# Designing a minibinder against a Solanum RNase H type-1 domain

The starting design is a 75-residue minibinder that lays a β-sheet and an adjoining loop against a helical stretch of its target, an RNase H type-1 domain-containing protein from Solanum. All structures and effects on binding here are a model's predictions, presumably reasonable guesses, and none is measured.

Target sequence: MVDGCQHEIKIISLSWDRPHNSIYKLNTDGNALSNPGKIGGGGILRNDQGKMIHAFSIPLGTGTNNQADVQATFKGIHWCVQHGYRRIHLEIDSELLVKWLNASSKPPWKITHYIKELQTITSQLEFFQCNHTFRENNGTADLLSKWSHRFDTTQHFYTAISFRGW

Starting binder: MDEVVRRLRERGISATRTRDGDFYLAELRDPATGEVVGPMLFPADQPGLSVEEQAELIERLVRASERRLAREAAR

In silico complex, binder last:
């Protein structure tokens, strides 16, 4: 990652400063090669005009489909908190995760730890809402989650063009 | 098949369009090993660019990245 190609691959950001009252939309998705098996995640953060702020593709080790979804979402929210994005509308295509986060059903005991971690980090947000979205509308996060199986490191994308190594 | 994706394939670049239509994801390959070393992600909505211009821009950026990798491998 720190080889010399980074100094020549500089992507000029086309994003403008985020407004203080904006709600940013985060889409996340997990992917498992088998259940259980190798899992990964992906996600994308957009501003209120639909423009990409950040996206990621992340290997998540071994686990279940549900663990992949929860962990991908945690990583996405964690990035937001670290970078000062405090007003987040989360969209995911897992109806189960939506129900667990909204306290509409109890998670299985094996997943409860992950849900509690997610609830803890979302409590740091000024605004947080989680809704289900259909798979067709989650296609970028889906593709990035599948892409995660090709690498051992997290891939980050920032604007007009993404390149490995930021 | 998306026309930009088809043009990129003709130019030797493996790419796909995300299901939501928002991005093209192109493979970046290490010229020394042939291995895929990462994705490159390009917004698909490019007002004012023709299909050919968009494919040409993506190709140019992928090839520039390959040249940078080749220079690093030669050291």
């Amino acid at each position: 990652m720190v080889d010399g190609c980074q100094h020549e691959i500089k992507i000029i950001s086309l994003s403008w400063d985020r407004p203080h009252n904006s709600i940013y939309k985060l889409n996340t998705d997990g992917n498992a090669l088998s259940n259980p098996g190798k899992i990964g995640g992906g996600g994308i953060l957009r501003n209120d005009q639909g423009k990409m702020i950040h996206a990621f593709s992340i290997p998540l080790g071994t686990g279940t489909n549900n663990q992949a979804d929860v962990q991908a979402t945690f990583k996405g929210i964690h990035w937001c908190v670290q970078h000062g994005y405090r007003r987040i509308h989360l969209e995911i295509d897992s109806e189960l995760l939506v129900k667990w986060l909204n306290a509409s059903s109890k998670p299985p005991w094996k997943i409860t730890h992950y849900i509690k971690e997610l609830q803890t980090i979302t409590s740091q947000l000024e605004f947080f809402q989680c809704n289900h979205t259909f798979r067709e509308n989650n296609g970028t996060a889906d593709l990035l989650s599948k892409w995660s199986h090709r690498f051992d490191t997290t891939q980050h994308f920032y604007t007009a063009i993404s390149f490995r190594g930021w | 098949m998306d026309e930009v994706v088809r043009r990129l394939r003709e130019r030797g670049i493996s790419a796909t369009r995300t299901r939501d239509g928002d991005f093209y994801l192109a493979e970046l390959r290490d010229p020394a090993t042939g291995e895929v070393v990462g994705p490159m992600l390009f917004p698909a909505d490019q007002p004012g660019l023709s299909v050919e211009e968009q494919a040409e821009l993506i190709e140019r950026l992928v090839r520039a990245s390959e040249r940078r990798l080749a220079r690093e491998a030669a050291r």

The binder's loop, from Thr18 to Asp22, makes polar contacts around target Gly139 and Thr140. Its second and third strands cover a largely hydrophobic surface that includes target Met52, Leu143, Trp147 and Phe157. Each trial changes binder residues in the running best, which is initially the starting design.

Trial 1. Arginine goes in place of both Met40, on the third strand, and Ala64, on the second helix. Neither original residue keeps steady contact with the target. The variant is superior by the score and becomes the running best. Arg64 rests against target Trp166 and Arg40 grazes it, while binder Pro39 leaves target Phe151. Arginine pairs well with aromatic rings, which may explain the gain, though neither change is tested alone.

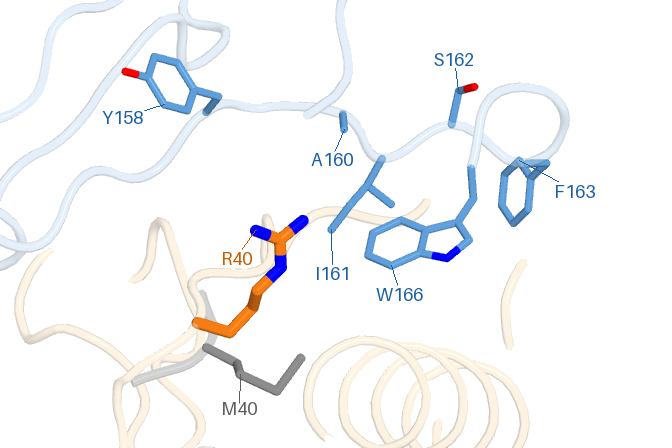
Arginine in place of Met40 near target Phe163 and Trp166, with the old side chain gray, the new one orange and target residues blue. These views use one predicted model apiece and draw its polar contacts as dashes; only those that persist from model to model count as bonds in the text.

Trial 2. The changes are proline in place of Arg19, a loop residue salt-bridged to target Asp142 but near positive Arg135 and Lys146, and glutamate in place of Leu61, a helix residue against target Trp166. The predicted effect is strongly negative. Pro19 touches target Gly139 without a salt bridge, and Glu61 lies against target Ile161. Losing the ion pair and putting charge beside a hydrophobic residue could both hurt.

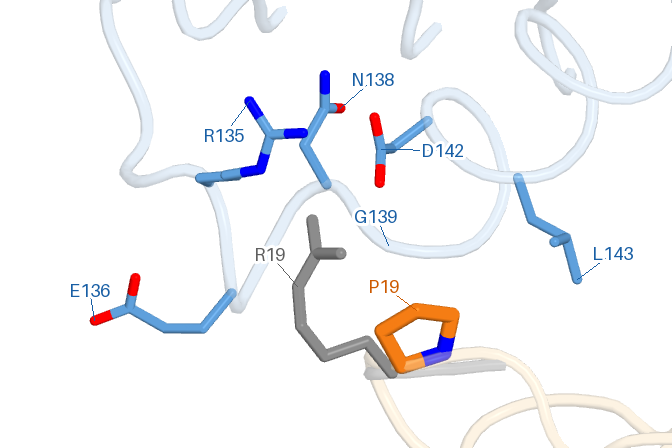
Proline in place of Arg19, near target Arg135, Gly139 and Asp142.

Trial 3. Alanine goes in place of Leu41, which reaches from the third strand to target Leu144 and Phe157. This is predicted to be very damaging, and the model can no longer place the binder reliably. A methyl group probably cannot fill the hydrophobic space that leucine occupies.

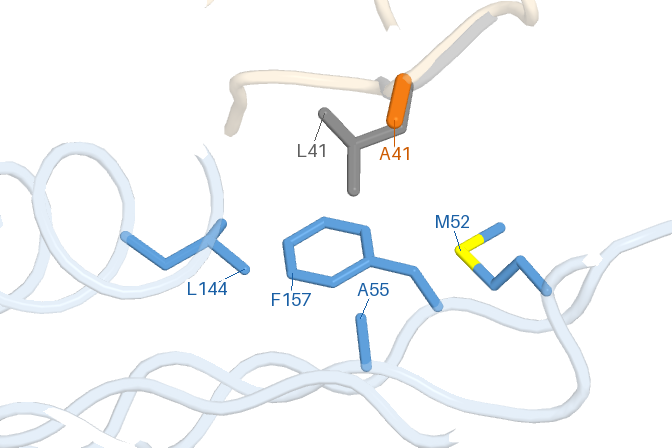
Alanine in place of Leu41, laid onto the earlier design's pose, with target Met52, Leu144 and Phe157.

Trial 4. This variant has alanine in place of Leu25, which meets target Leu143 and Trp147 from the second strand, and methionine in place of Arg68, a helix residue now without a stable target partner. It is inferior by the score. Ala25 reaches only Leu143, Met68 finds no partner, and binder Leu41 loses its contacts. The hydrophobic center of the interface seems to loosen.

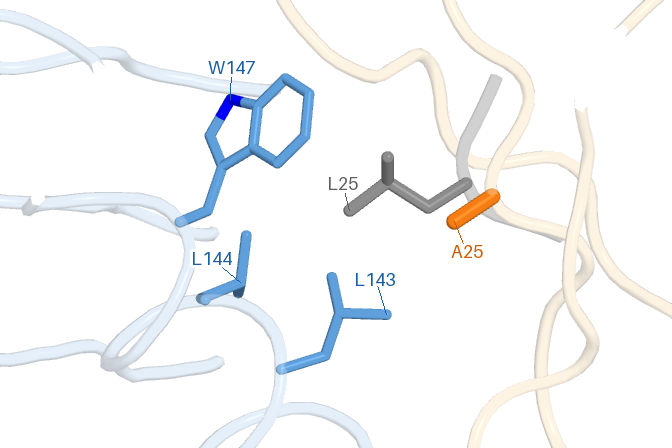
Alanine in place of Leu25, beside target Leu143, Leu144 and Trp147.

Trial 5. Methionine goes in place of Phe23, whose ring sits on the second strand against target Ile44, Met52 and Thr140, and tyrosine in place of the unengaged Arg68. The result is far inferior by the score. Met23 keeps only Met52, Tyr68 stays unengaged, and binder Asp20 no longer nestles against target Thr140. A flexible chain likely fits this site less well than the ring.

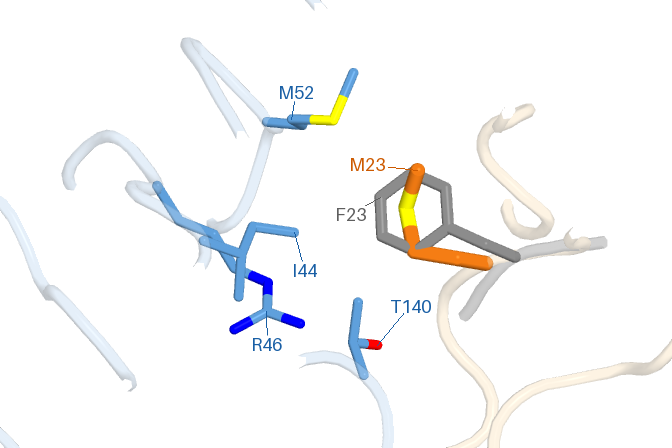
Methionine in place of Phe23, with target Ile44, Met52 and Thr140.

Trial 6. Leucine goes in place of both Asp20 and Phe23, and serine in place of Pro39. Asp20 hydrogen-bonds to the target backbone at Gly139 and Thr140, Phe23 covers the patch around target Ile44, and Pro39 touches target Trp147 and Phe157 from the third strand. The predicted effect is strongly negative, with no dependable binding arrangement. Leucine's side chain cannot make aspartate's hydrogen bonds, a plausible cause, although any of the changes may contribute.

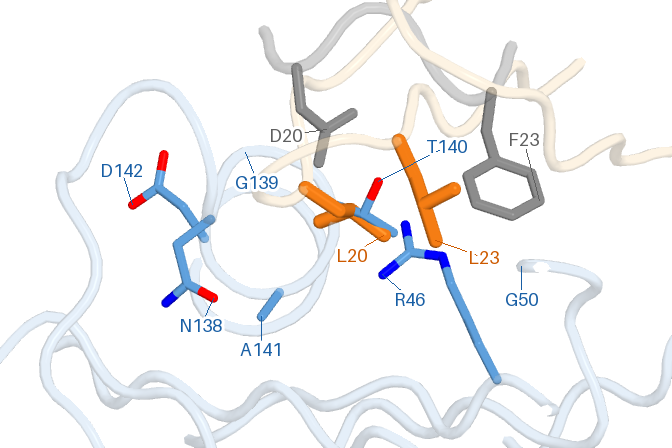
Leucine in place of Asp20 and Phe23, laid onto the earlier design's pose, near target Arg46, Gly139 and Thr140.

Trial 7. The only change is alanine in place of Pro39, next to target Trp147 and Phe157. It is predicted to be highly advantageous and joins the running best. Ala39 keeps both partners, and binder Leu25 now reaches Phe157, although Leu61 leaves target Trp166. Removing proline's ring may let the strand settle more comfortably against the aromatic residues.

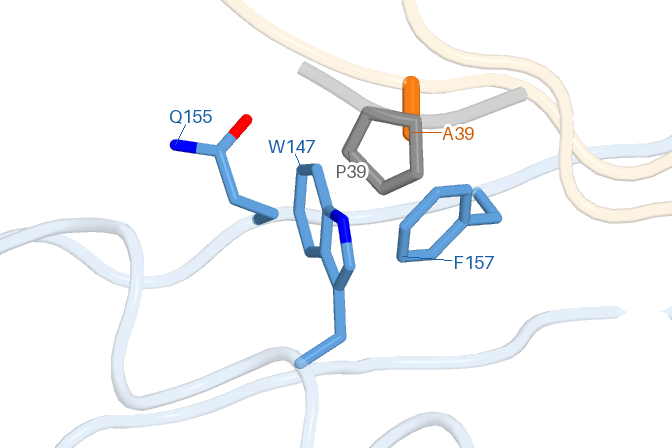
Alanine in place of Pro39, with target Trp147, Gln155 and Phe157.

Trial 8. This trial puts leucine in place of the hydrogen-bonding Asp20 and methionine in place of Val37, which brushes target Phe151 from the third strand. The pair is predicted to be very damaging, and the binder's position becomes uncertain. Asp20 is the likelier cause, since aspartate suits the backbone NH groups typically exposed at the start of a helix, as here in the target.

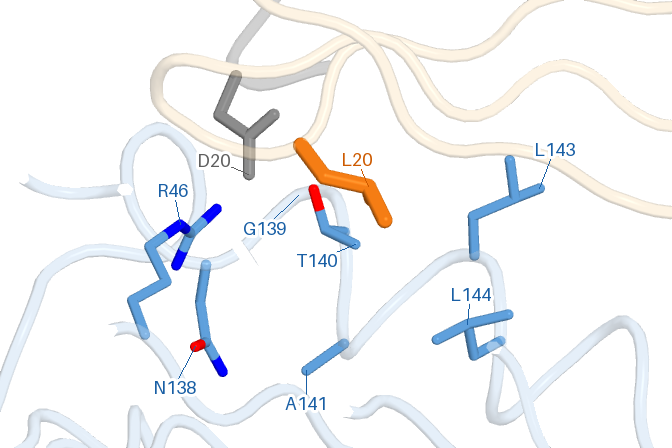
Leucine in place of Asp20, laid onto the earlier design's pose, near target Asn138, Gly139 and Thr140.

Trial 9. Aspartate goes in place of Val36, a loop residue against target Arg150 and Phe151, and isoleucine in place of Ala39, beside target Trp147 and Phe157. By the score, the variant is far inferior. Asp36 forms a salt bridge with Arg150 and Ile39 keeps its aromatic neighbors, but binder Thr18 loses target Leu143 and Leu25 loses Phe157. The branched isoleucine may prop the sheet away from the target.

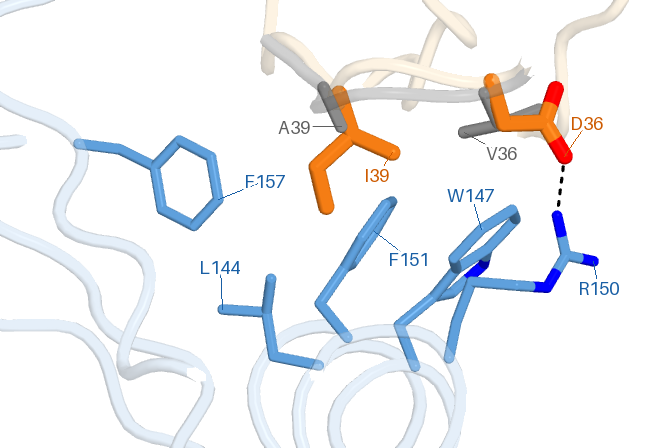
Aspartate in place of Val36 and isoleucine in place of Ala39, with target Trp147, Arg150 and Phe157.

Trial 10. The changes are glycine in place of Asp20, tryptophan in place of Asp22 and alanine in place of Glu27. Asp20 bonds to the target backbone, while Asp22 in the loop and Glu27 on the second strand form salt bridges with target Arg46 and Arg150, respectively. The predicted effect is strongly negative, and no reliable placement emerges. Removing these carboxylates together probably strips away the polar contacts that orient the binder.

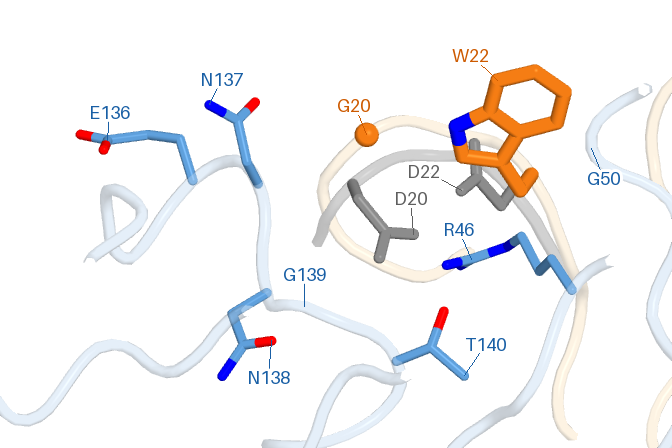
Glycine in place of Asp20 and tryptophan in place of Asp22, near target Arg46, Gly139 and Thr140.

Trial 11. Glutamate goes in place of Arg19, which now touches target Glu136, with valine in place of Asp22 and serine in place of Glu27, the partners of target Arg46 and Arg150. Together they are predicted to be very damaging. Glu19 pairs with target Arg135 but sits near negative Asp142, and Val22 and Ser27 make only glancing contact. The new ion pair, with some added hydrophobic contact elsewhere, apparently cannot offset the lost salt bridges.

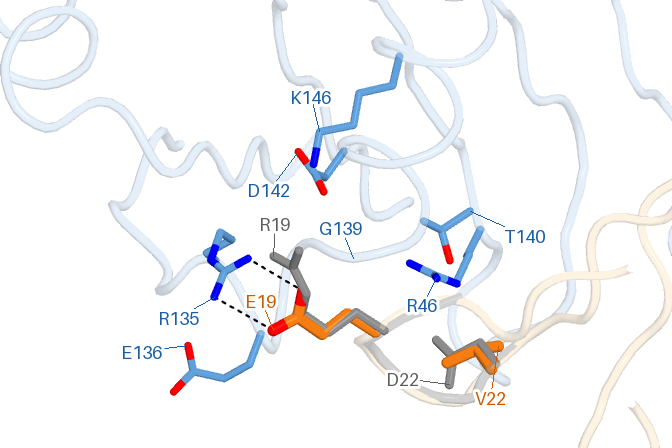
Glutamate in place of Arg19 and valine in place of Asp22, with target Arg46, Arg135 and Asp142.

Trial 12. Lysine goes in place of both Arg19, beside target Glu136, and Arg40, which skims target Phe157 and Ala160. Leucine goes in place of Phe23, on the patch around target Ile44. These conservative changes are far inferior by the score. Lys19 pairs with target Asp142 and Lys40 still skims Phe157, but Leu23 hardly reaches its patch, and binder Thr18 and Asp20 lose packing. Poorer filling at position 23 may unsettle the neighboring loop.

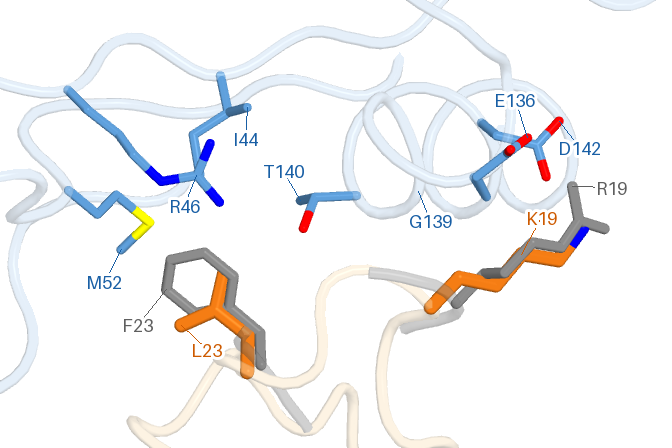
Lysine in place of Arg19 and leucine in place of Phe23, with target Ile44, Met52 and Asp142.

Trial 13. This variant has tyrosine in place of Glu27, the partner of target Arg150, and glycine in place of Ala39, beside target Trp147 and Phe157. It also has proline in place of Val51, a second-helix residue without steady target contact. The predicted effect is positive, and all three enter the running best. Tyr27 lies against Trp147 and Arg150, Gly39 touches its neighbors only lightly, and Pro51 stays unengaged. Binder Arg19 gains a hydrogen bond to the backbone of target Arg135. Aromatic packing may more than replace the salt bridge, but no change can be credited alone.

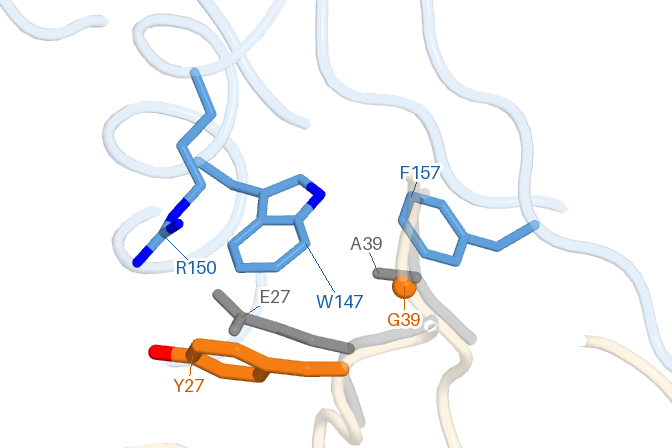
Tyrosine in place of Glu27 and glycine in place of Ala39, with target Trp147, Arg150 and Phe157.

Trial 14. Leucine goes in place of Arg40, at the edge of target Phe157, and valine in place of Ala55, a helix residue with no lasting target contact. The variant is inferior by the score. The contacts are essentially unchanged and do not explain why.

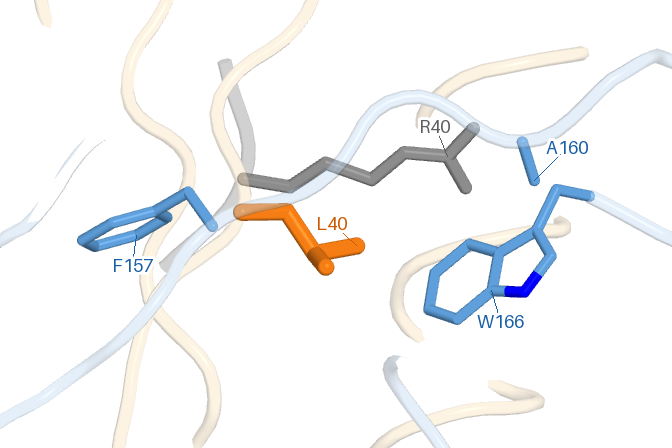
Leucine in place of Arg40, near target Phe157, Ala160 and Trp166.

Trial 15. The changes are tryptophan in place of Tyr27, against target Trp147 and Arg150, and isoleucine in place of Gly38, which skirts target Trp147, Phe151 and Gln155 on the third strand. The predicted effect is strongly negative. Trp27 keeps only Trp147, and Ile38 makes no steady contact. Binder Thr18 loses its hydrogen bond to target Thr140, and binder Arg29 nears the like-charged Arg150, suggesting that the extra bulk shifts the sheet.

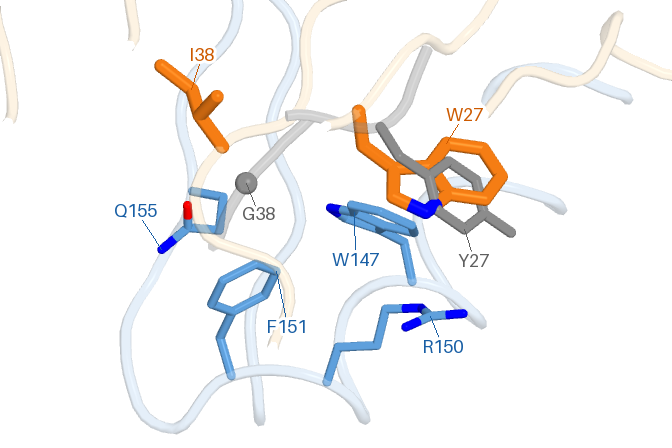
Tryptophan in place of Tyr27 and isoleucine in place of Gly38, with target Trp147, Arg150 and Phe151.

Trial 16. Tyrosine goes in place of the backbone-binding Asp20, tryptophan in place of Gly39, close to target Trp147 and Phe157, and phenylalanine in place of the unengaged Arg68. The combination is predicted to be very damaging, leaving the binder's placement unresolved. Lost hydrogen bonds at position 20 and crowding at 39 are both plausible causes.

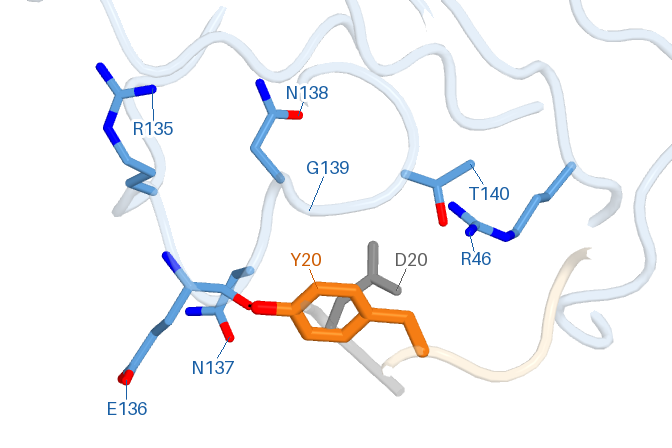
Tyrosine in place of Asp20, near target Asn137, Gly139 and Thr140.

Trial 17. This trial puts asparagine in place of Phe23, against target Ile44, Met52 and Thr140, and lysine in place of Arg68, which has no steady partner. The predicted effect is negative. Asn23 hydrogen-bonds to Thr140 but gives up the hydrophobic packing, and Lys68 remains unengaged. The new bond may partly compensate, as the drop is smaller than in the other trials that change Phe23.

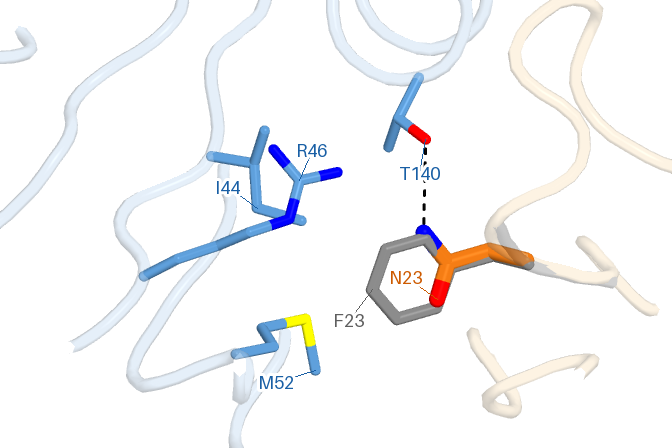
Asparagine in place of Phe23, with target Ile44, Met52 and Thr140.

Trial 18. Tryptophan goes in place of Phe23, on that same patch, and serine in place of Val37, at the fringe of target Phe151 and Gln155. This design is far inferior by the score. Both new residues keep the old partners, but binder Thr18 loses its hydrogen bond to target Thr140, Tyr27 loses target Arg150, and Leu41 loses target Leu144. The larger ring may fit only by displacing the rest of the interface.

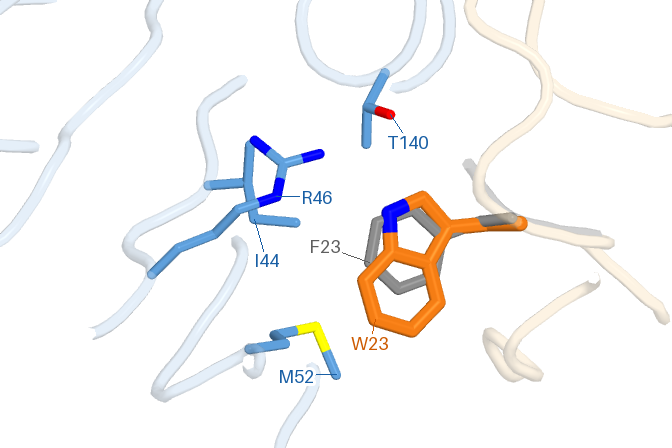
Tryptophan in place of Phe23, with target Ile44, Arg46, Met52 and Thr140.

The best design overall comes from trial 13 and carries Tyr27, Gly39, Arg40, Pro51 and Arg64. It is far superior to the start by the score, and its interface is predicted with confidence.

Final binder: MDEVVRRLRERGISATRTRDGDFYLAYLRDPATGEVVGGRLFPADQPGLSPEEQAELIERLVRRSERRLAREAAR

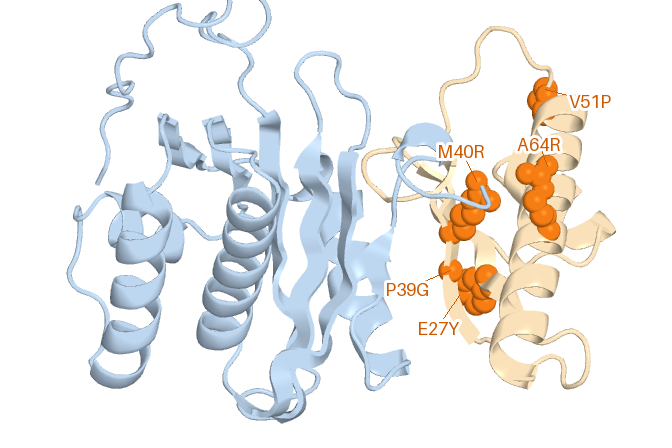
The final complex, with the target pale blue, the binder pale orange and the side chains that differ from the start as orange spheres.

Against this target, the predictions favor a polar loop beside a closely fitted hydrophobic sheet. In the binder's loop, they favor Asp20 and Thr18 hydrogen-bonding around target Gly139 and Thr140, Arg19 paired with target Asp142, and Asp22 with target Arg46. On the sheet, they favor phenylalanine at 23 for target Ile44 and Met52, leucines at 25 and 41 for target Leu143, Leu144, Trp147 and Phe157, tyrosine at 27 for Trp147 and Arg150, and alanine or glycine at 39. Arginines at 40 and 64 are favored together, though neither holds a firm contact in the final model. The predictions disfavor replacing Asp20 or Phe23, shortening the two leucines, and adding bulk at 38 or 39. Only the alanines at 39 and 41 are tested singly, so the other preferences are inferred from combined changes.